# A Helical Minibinder on the Strands of a UPF0235 Protein

An asparagine stands out from one strand of the target, offering an amide that can both donate and accept hydrogen bonds, close to a patch of valines. The target is UPF0235 protein AB198_00365 from the Patescibacteria group, possibly one domain of it, and the binder is a helical miniprotein of 70 residues. Every structure and outcome here is a computed view of the interface, not a laboratory measurement.

Target sequence: MRIVVKVKPSSKKEGVERLTQSTLDLGLSKEMDVYKVLVKEPPVDGKVNRAVVKALSEYFEVSPSLITLIKGETSKNKVFEILK

Starting binder: SGLERRAAELEEELSAIEIEMGQLWIIWEELKARGEGPELIRKIEARLRELEREFQRVFRVWRRVQRALQ

That asparagine is Asn77. In the starting model, the binder's first helix hydrogen-bonds to it and covers the target's Val4 and Val79, while the second helix reaches a target loop at Leu28. Each round modifies the incumbent, the best design so far, which is replaced only when predicted binding improves.

## Round 1: A8E + K43R

Binder Ala8, on the first helix, has no steady target contact, and Lys43, on the second, grazes the target's Leu26. For the A8E + K43R variant, the predicted strength of binding persists.

Arg43 lies against Leu26 and hydrogen-bonds to its backbone, while Glu8 finds no partner. Packing between the binder's Leu24 and the target's Leu24 disappears, perhaps offsetting the gain.

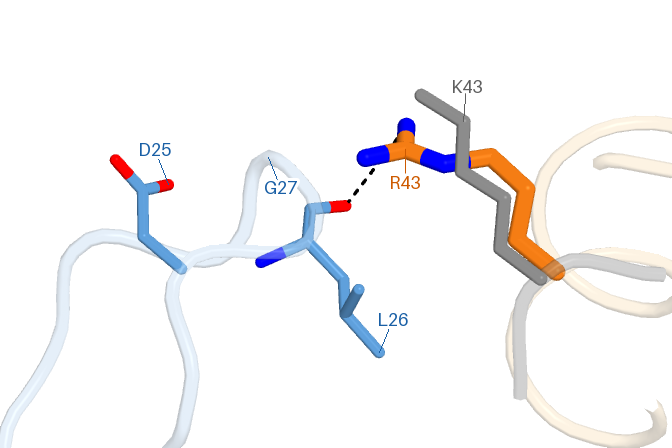
The binder's K43R substitution, with the old side chain gray, the new one orange, and target Asp25, Leu26 and Gly27 blue. Dashes in these pictures mark polar contacts in a single prediction; a bond that most other predictions lack is treated as absent in the text.

## Round 2: A8E

The binder's noncontacting Ala8 now changes alone. The A8E variant is predicted to bind the target about as well as the incumbent.

Glu8 again stays free. Binder Gln23 gains contact with target Thr23, while the Leu24 pairing and the salt bridge from binder Glu12 to target Lys6 lapse, suggesting that neither is indispensable.

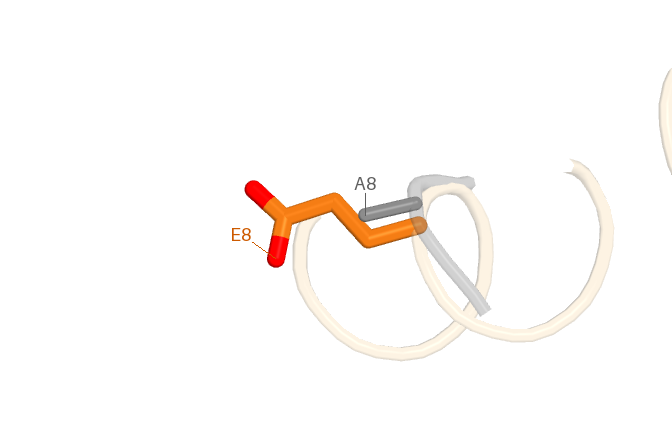
A8E, with no target residue near enough to draw.

## Round 3: L24M

Leu24 of the binder's first helix rests against Leu24 of the target loop. The prediction for L24M is that binding is flat.

Met24 meets target Thr23 and Leu26 instead. The flexible side chain apparently trades one modest contact surface for another.

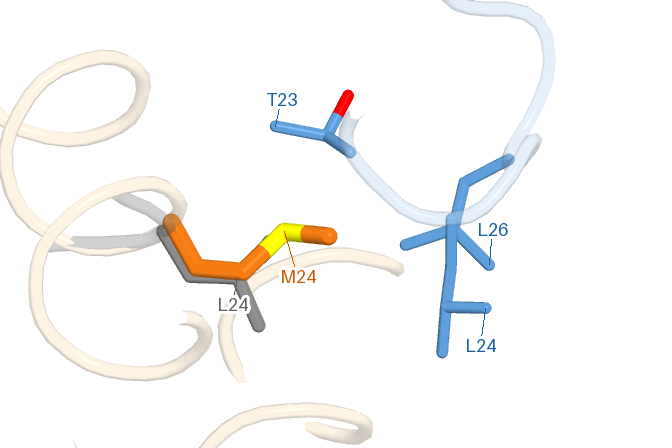
L24M beside target Thr23, Leu24 and Leu26.

## Round 4: S15Q + Q23V

On the first helix, Ser15 hydrogen-bonds to target Asn77, and Gln23 lies against target Met32 and bonds to its backbone. S15Q + Q23V leaves the binder's modelled hold far looser than the incumbent's.

No reliable bound arrangement emerges. Glutamine may be too long for the serine's place, and valine has no side-chain group for hydrogen bonding. Either could be responsible.

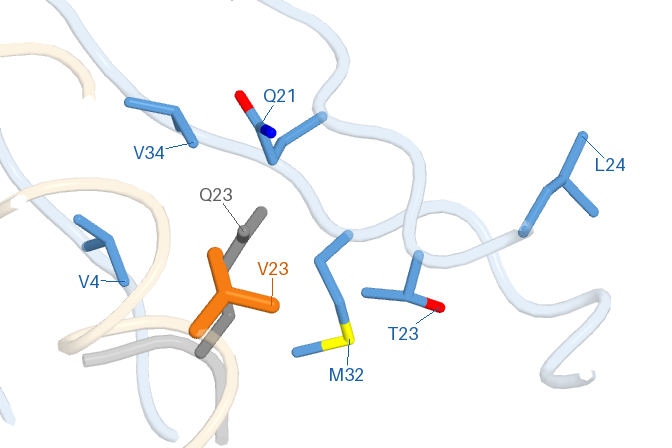
Q23V among target residues including Val4, Met32 and Val34.

## Round 5: I27V + L40V

Ile27 on the first helix touches target Leu28 and Met32, and Leu40 on the second also meets Leu28. I27V + L40V merits a look because it does not move predicted binding.

Both valines still reach Leu28, and Val27 exchanges Met32 for the target's Leu24. This patch seems to accept somewhat smaller nonpolar side chains.

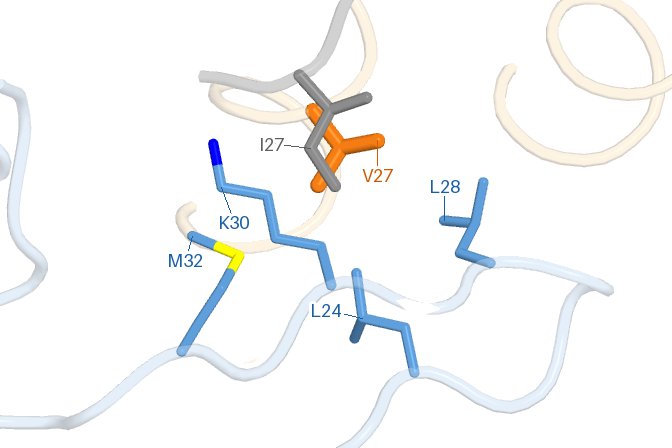
I27V near target Leu24, Leu28, Lys30 and Met32.

## Round 6: Q23A + E29A

Binder Gln23 engages target Met32, while Glu29, farther along the first helix, forms a salt bridge with target Arg2. For this variant, the computed strength of binding shrinks sharply.

The binder can no longer be placed with confidence. Alanine can make neither polar interaction, and although both variants lacking Gln23 have fared badly, neither isolates its role.

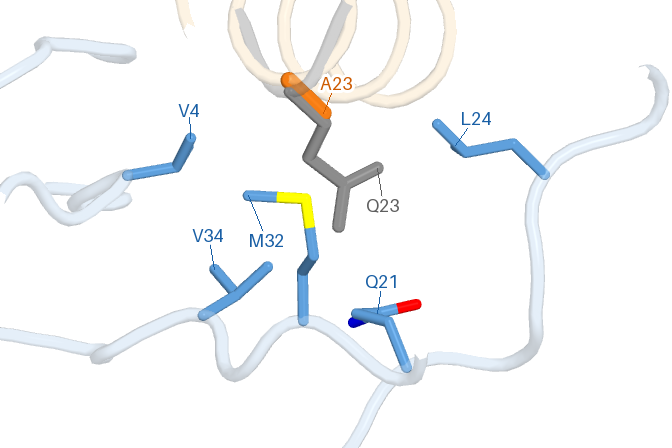
Q23A, laid onto the incumbent's pose, near target Val4, Met32 and Val34.

## Round 7: E20P + R47M

Glu20 on the first helix brushes target Leu24, and Arg47 on the second scarcely reaches target Leu26. The variant is expected to bind about the same.

Pro20 and Met47 settle against those respective leucines. Proline tends to strain a helix, which might cancel any benefit from the added packing.

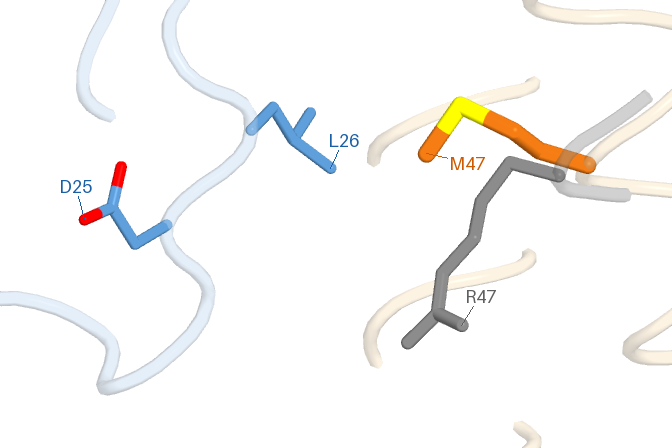
R47M beside target Asp25 and Leu26.

## Round 8: E18Q + K43R

Glu18 on the first helix hydrogen-bonds to target Ser75 and Asn77 and leans on the latter, while binder Lys43 skims target Leu26. The call for E18Q + K43R is that predicted binding is down.

The bound geometry becomes uncertain. Because K43R is tolerated in round 1, suspicion falls on the loss of the Glu18 carboxylate.

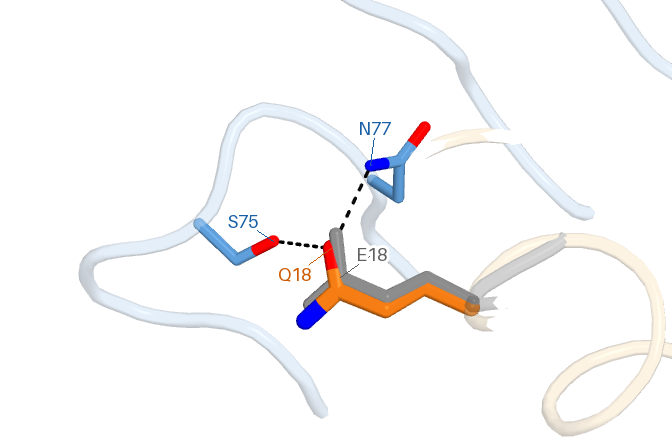
E18Q beside target Ser75 and Asn77.

## Round 9: R47H

Binder Arg47 makes only glancing contact with target Leu26. R47H leaves the predicted hold on the target as it was.

The histidine ring rests on Leu26, as methionine does in round 7, so extra packing there appears to be worth little. The starting design remains the incumbent.

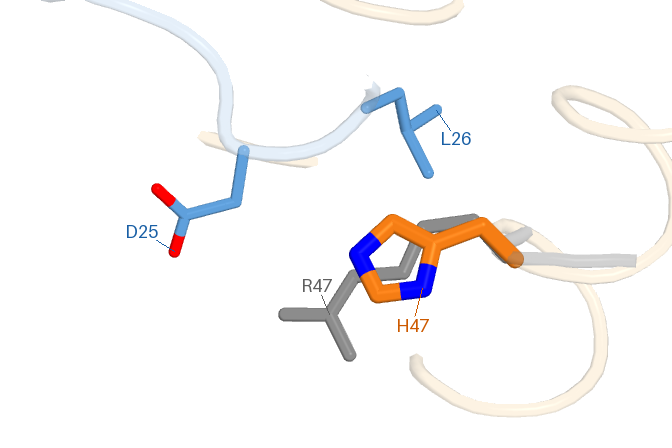
R47H beside target Asp25 and Leu26.

## Round 10: E20H + E29A

Binder Glu20 lies at the fringe of target Leu24, and binder Glu29 pairs with target Arg2. E20H + E29A deserves attention because it improves predicted binding, and both substitutions are carried forward.

His20 packs against target Asp25 and hydrogen-bonds to it, and binder Arg47 also reaches Asp25. The Arg2 salt bridge and the Leu24 pairing are lost. Replacing an acid with a hydrogen-bond donor beside an aspartate plausibly explains the gain, though neither substitution is tested alone. The tolerance of Ala29 here also points toward Q23A as the trouble in round 6.

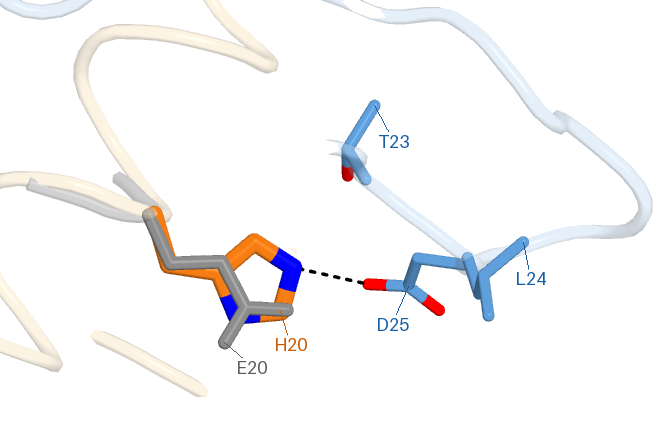
E20H near target Thr23, Leu24 and Asp25.

## Round 11: G22N

Gly22, on the first helix, hardly reaches the target's Val4 and Val79. For the G22N variant, the predicted strength of binding grows, and it becomes the incumbent.

Asn22 contacts both valines and hydrogen-bonds to the backbone of target Asn77, while binder Ile19 shifts from target Val4 toward Lys6. The side chain probably fills space that glycine leaves empty.

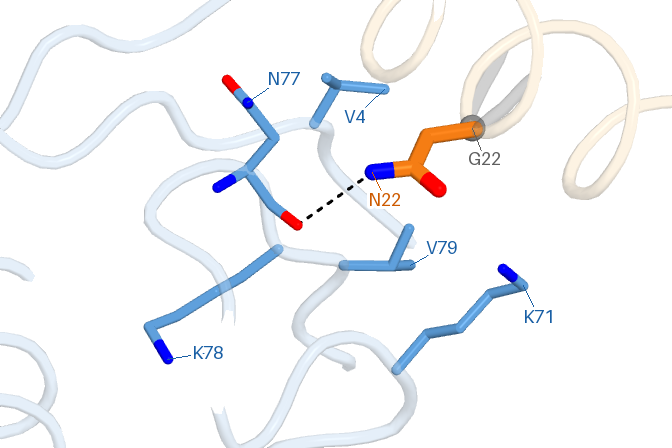
G22N among target Val4, Lys71, Asn77, Lys78 and Val79.

## Round 12: S15T + E30Q

Binder Ser15 bonds to target Asn77, and Glu30 on the same helix forms a salt bridge with target Lys30. This variant is predicted to bind the target far worse.

No dependable pose results. Threonine keeps the hydroxyl, but its methyl group may crowd Asn77, consistent with the setback involving glutamine in round 4. The lost charge pair may also contribute.

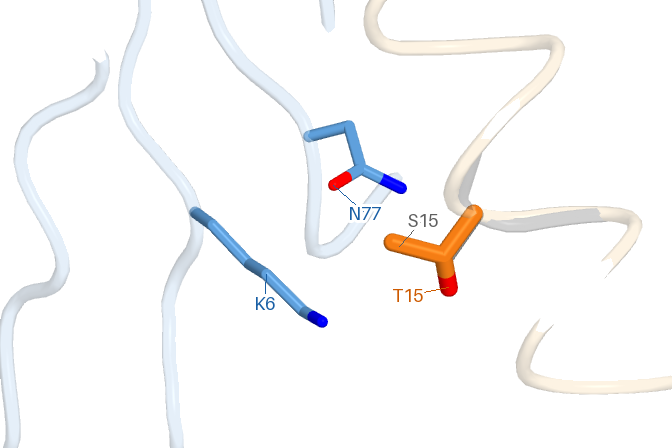
S15T, laid onto the incumbent's pose, near target Lys6 and Asn77.

## Round 13: E12S + I44R

Glu12 on the first helix pairs with target Lys6, and Ile44 on the second rests on target Leu26. The prediction for E12S + I44R is that binding is steeply down.

The binder's placement is unresolved. Since the Glu12 salt bridge lapses harmlessly in round 2, a charged arginine at a nonpolar position is a reasonable suspect, though unproven.

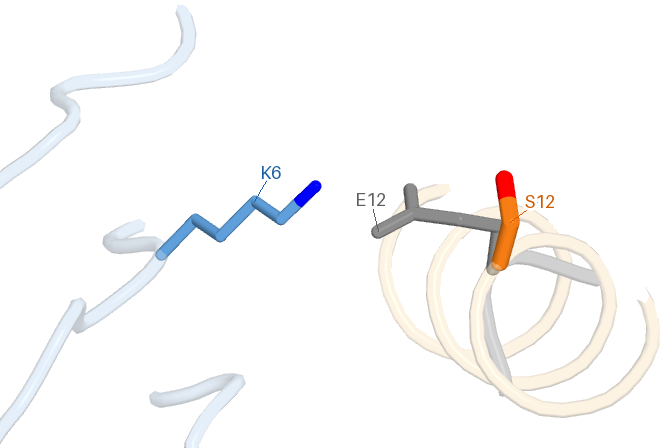
E12S, laid onto the incumbent's pose, beside target Lys6.

## Round 14: E18Q

Binder Glu18, the partner of target Ser75 and Asn77, now changes alone. E18Q leaves the computed hold far looser than the incumbent's.

No convincing complex forms in the model. Glutamine has nearly the same shape but replaces a charged acceptor group with a neutral amide, so the site appears to need the carboxylate itself.

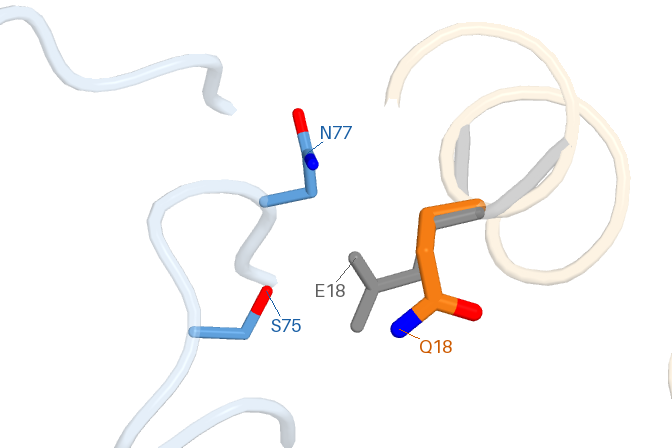
E18Q, laid onto the incumbent's pose, near target Ser75 and Asn77.

## Round 15: A16S + N22G

On the first helix, Ala16 has no steady partner, while Asn22 engages target Val4, Val79 and the Asn77 backbone. A16S + N22G is instructive because it impairs predicted binding.

Ser16 makes no lasting contact, and Gly22 only skims the valines, although binder Ile19 regains Val4. This mirrors round 11 and suggests that the reopened gap is the cause.

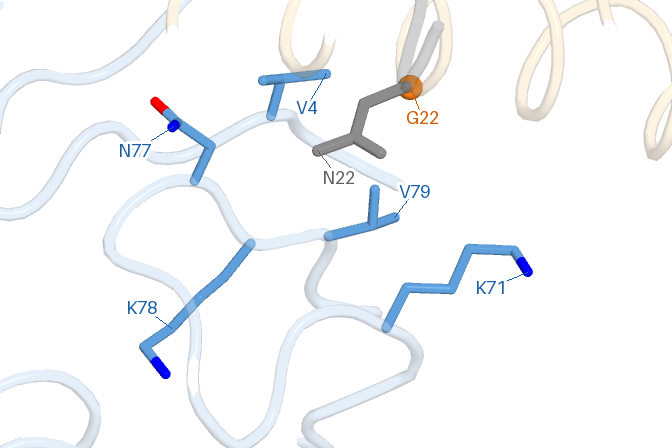
N22G among target Val4, Lys71, Asn77, Lys78 and Val79.

## Round 16: W25L + K43V

Trp25 on the first helix spreads across target Arg2, Ile70, Lys71 and Val79, whereas binder Lys43 merely grazes target Leu26. For this variant, the predicted strength of binding shrinks greatly.

The pose is too uncertain to show new contacts. Leucine probably cannot span the surface that the indole ring covers, though valine might also weaken the second helix.

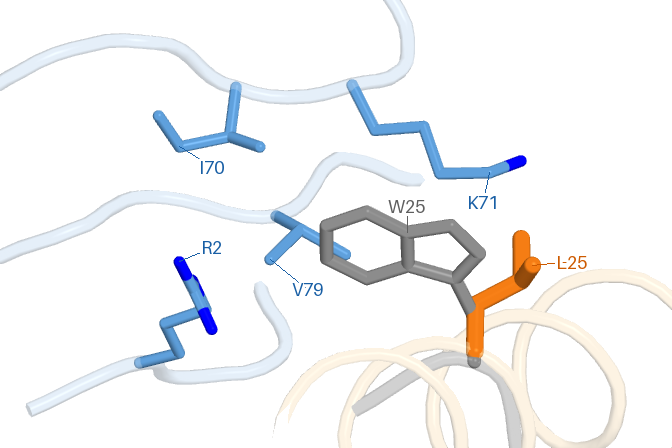
W25L, laid onto the incumbent's pose, against target Arg2, Ile70, Lys71 and Val79.

## Round 17: N22F + R57A

Binder Asn22 touches target Val4 and Val79 and bonds to the Asn77 backbone, while Arg57 on the second helix has no steady contact. The variant is predicted to bind better, and both substitutions are kept.

Phe22 gives up the hydrogen bond but covers target Val4, Lys71, Asn77, Lys78 and Val79, and binder Ile19 returns to Val4. The progression from glycine through asparagine to phenylalanine suggests that filling this space matters most, although a contribution from R57A cannot be excluded.

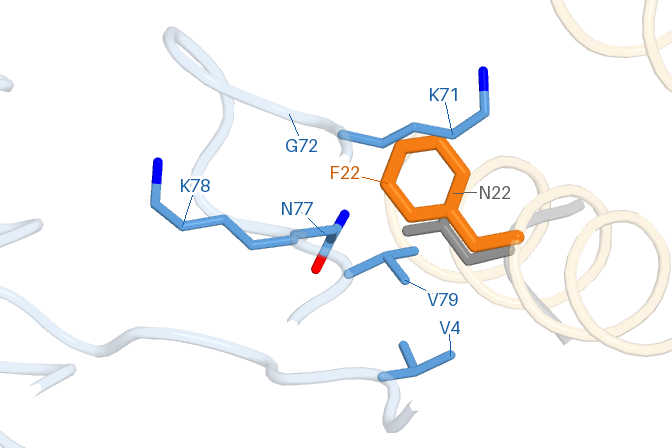
N22F among target Val4, Lys71, Gly72, Asn77, Lys78 and Val79.

## What the target wants

The best design is that of round 17. It carries E20H + G22F + E29A + R57A relative to the start and is predicted to bind far better, with a confidently modelled interface.

Final binder: SGLERRAAELEEELSAIEIHMFQLWIIWAELKARGEGPELIRKIEARLRELEREFQAVFRVWRRVQRALQ

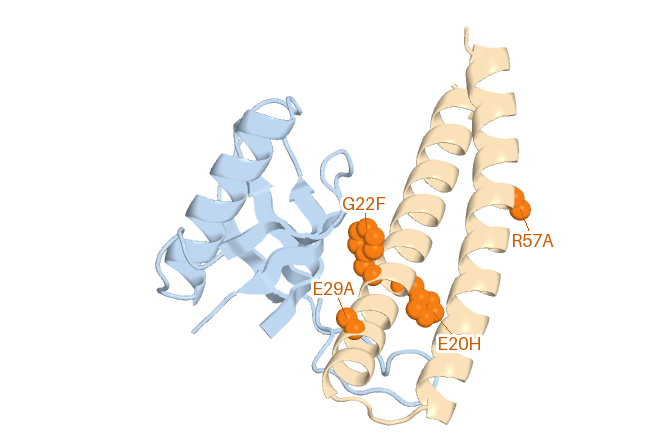
The final complex, with the target pale blue, the binder pale orange, and side chains that differ from the start as orange spheres.

The predictions favor a helix that lays broad nonpolar side chains across the target's strands: aromatic rings at binder positions 22 and 25, flanked by Ile19 and Ile26. They also favor precise polar partners. The clearest is a carboxylate at position 18 for target Ser75 and Asn77. Paired substitutions further support a small serine at 15 for Asn77 and a glutamine at 23 for the target's Met32 backbone.

Along the target loop, the models favor histidine at binder position 20 facing Asp25, accept modest nonpolar changes at 24, 27 and 40, and show no net reward for added packing on target Leu26. The salt bridge from binder position 29 appears expendable. The predictions argue against leaving glycine at 22 or neutralizing Glu18 and, less certainly, against enlarging Ser15, removing the Gln23 amide, shrinking Trp25 or placing a charge at 44.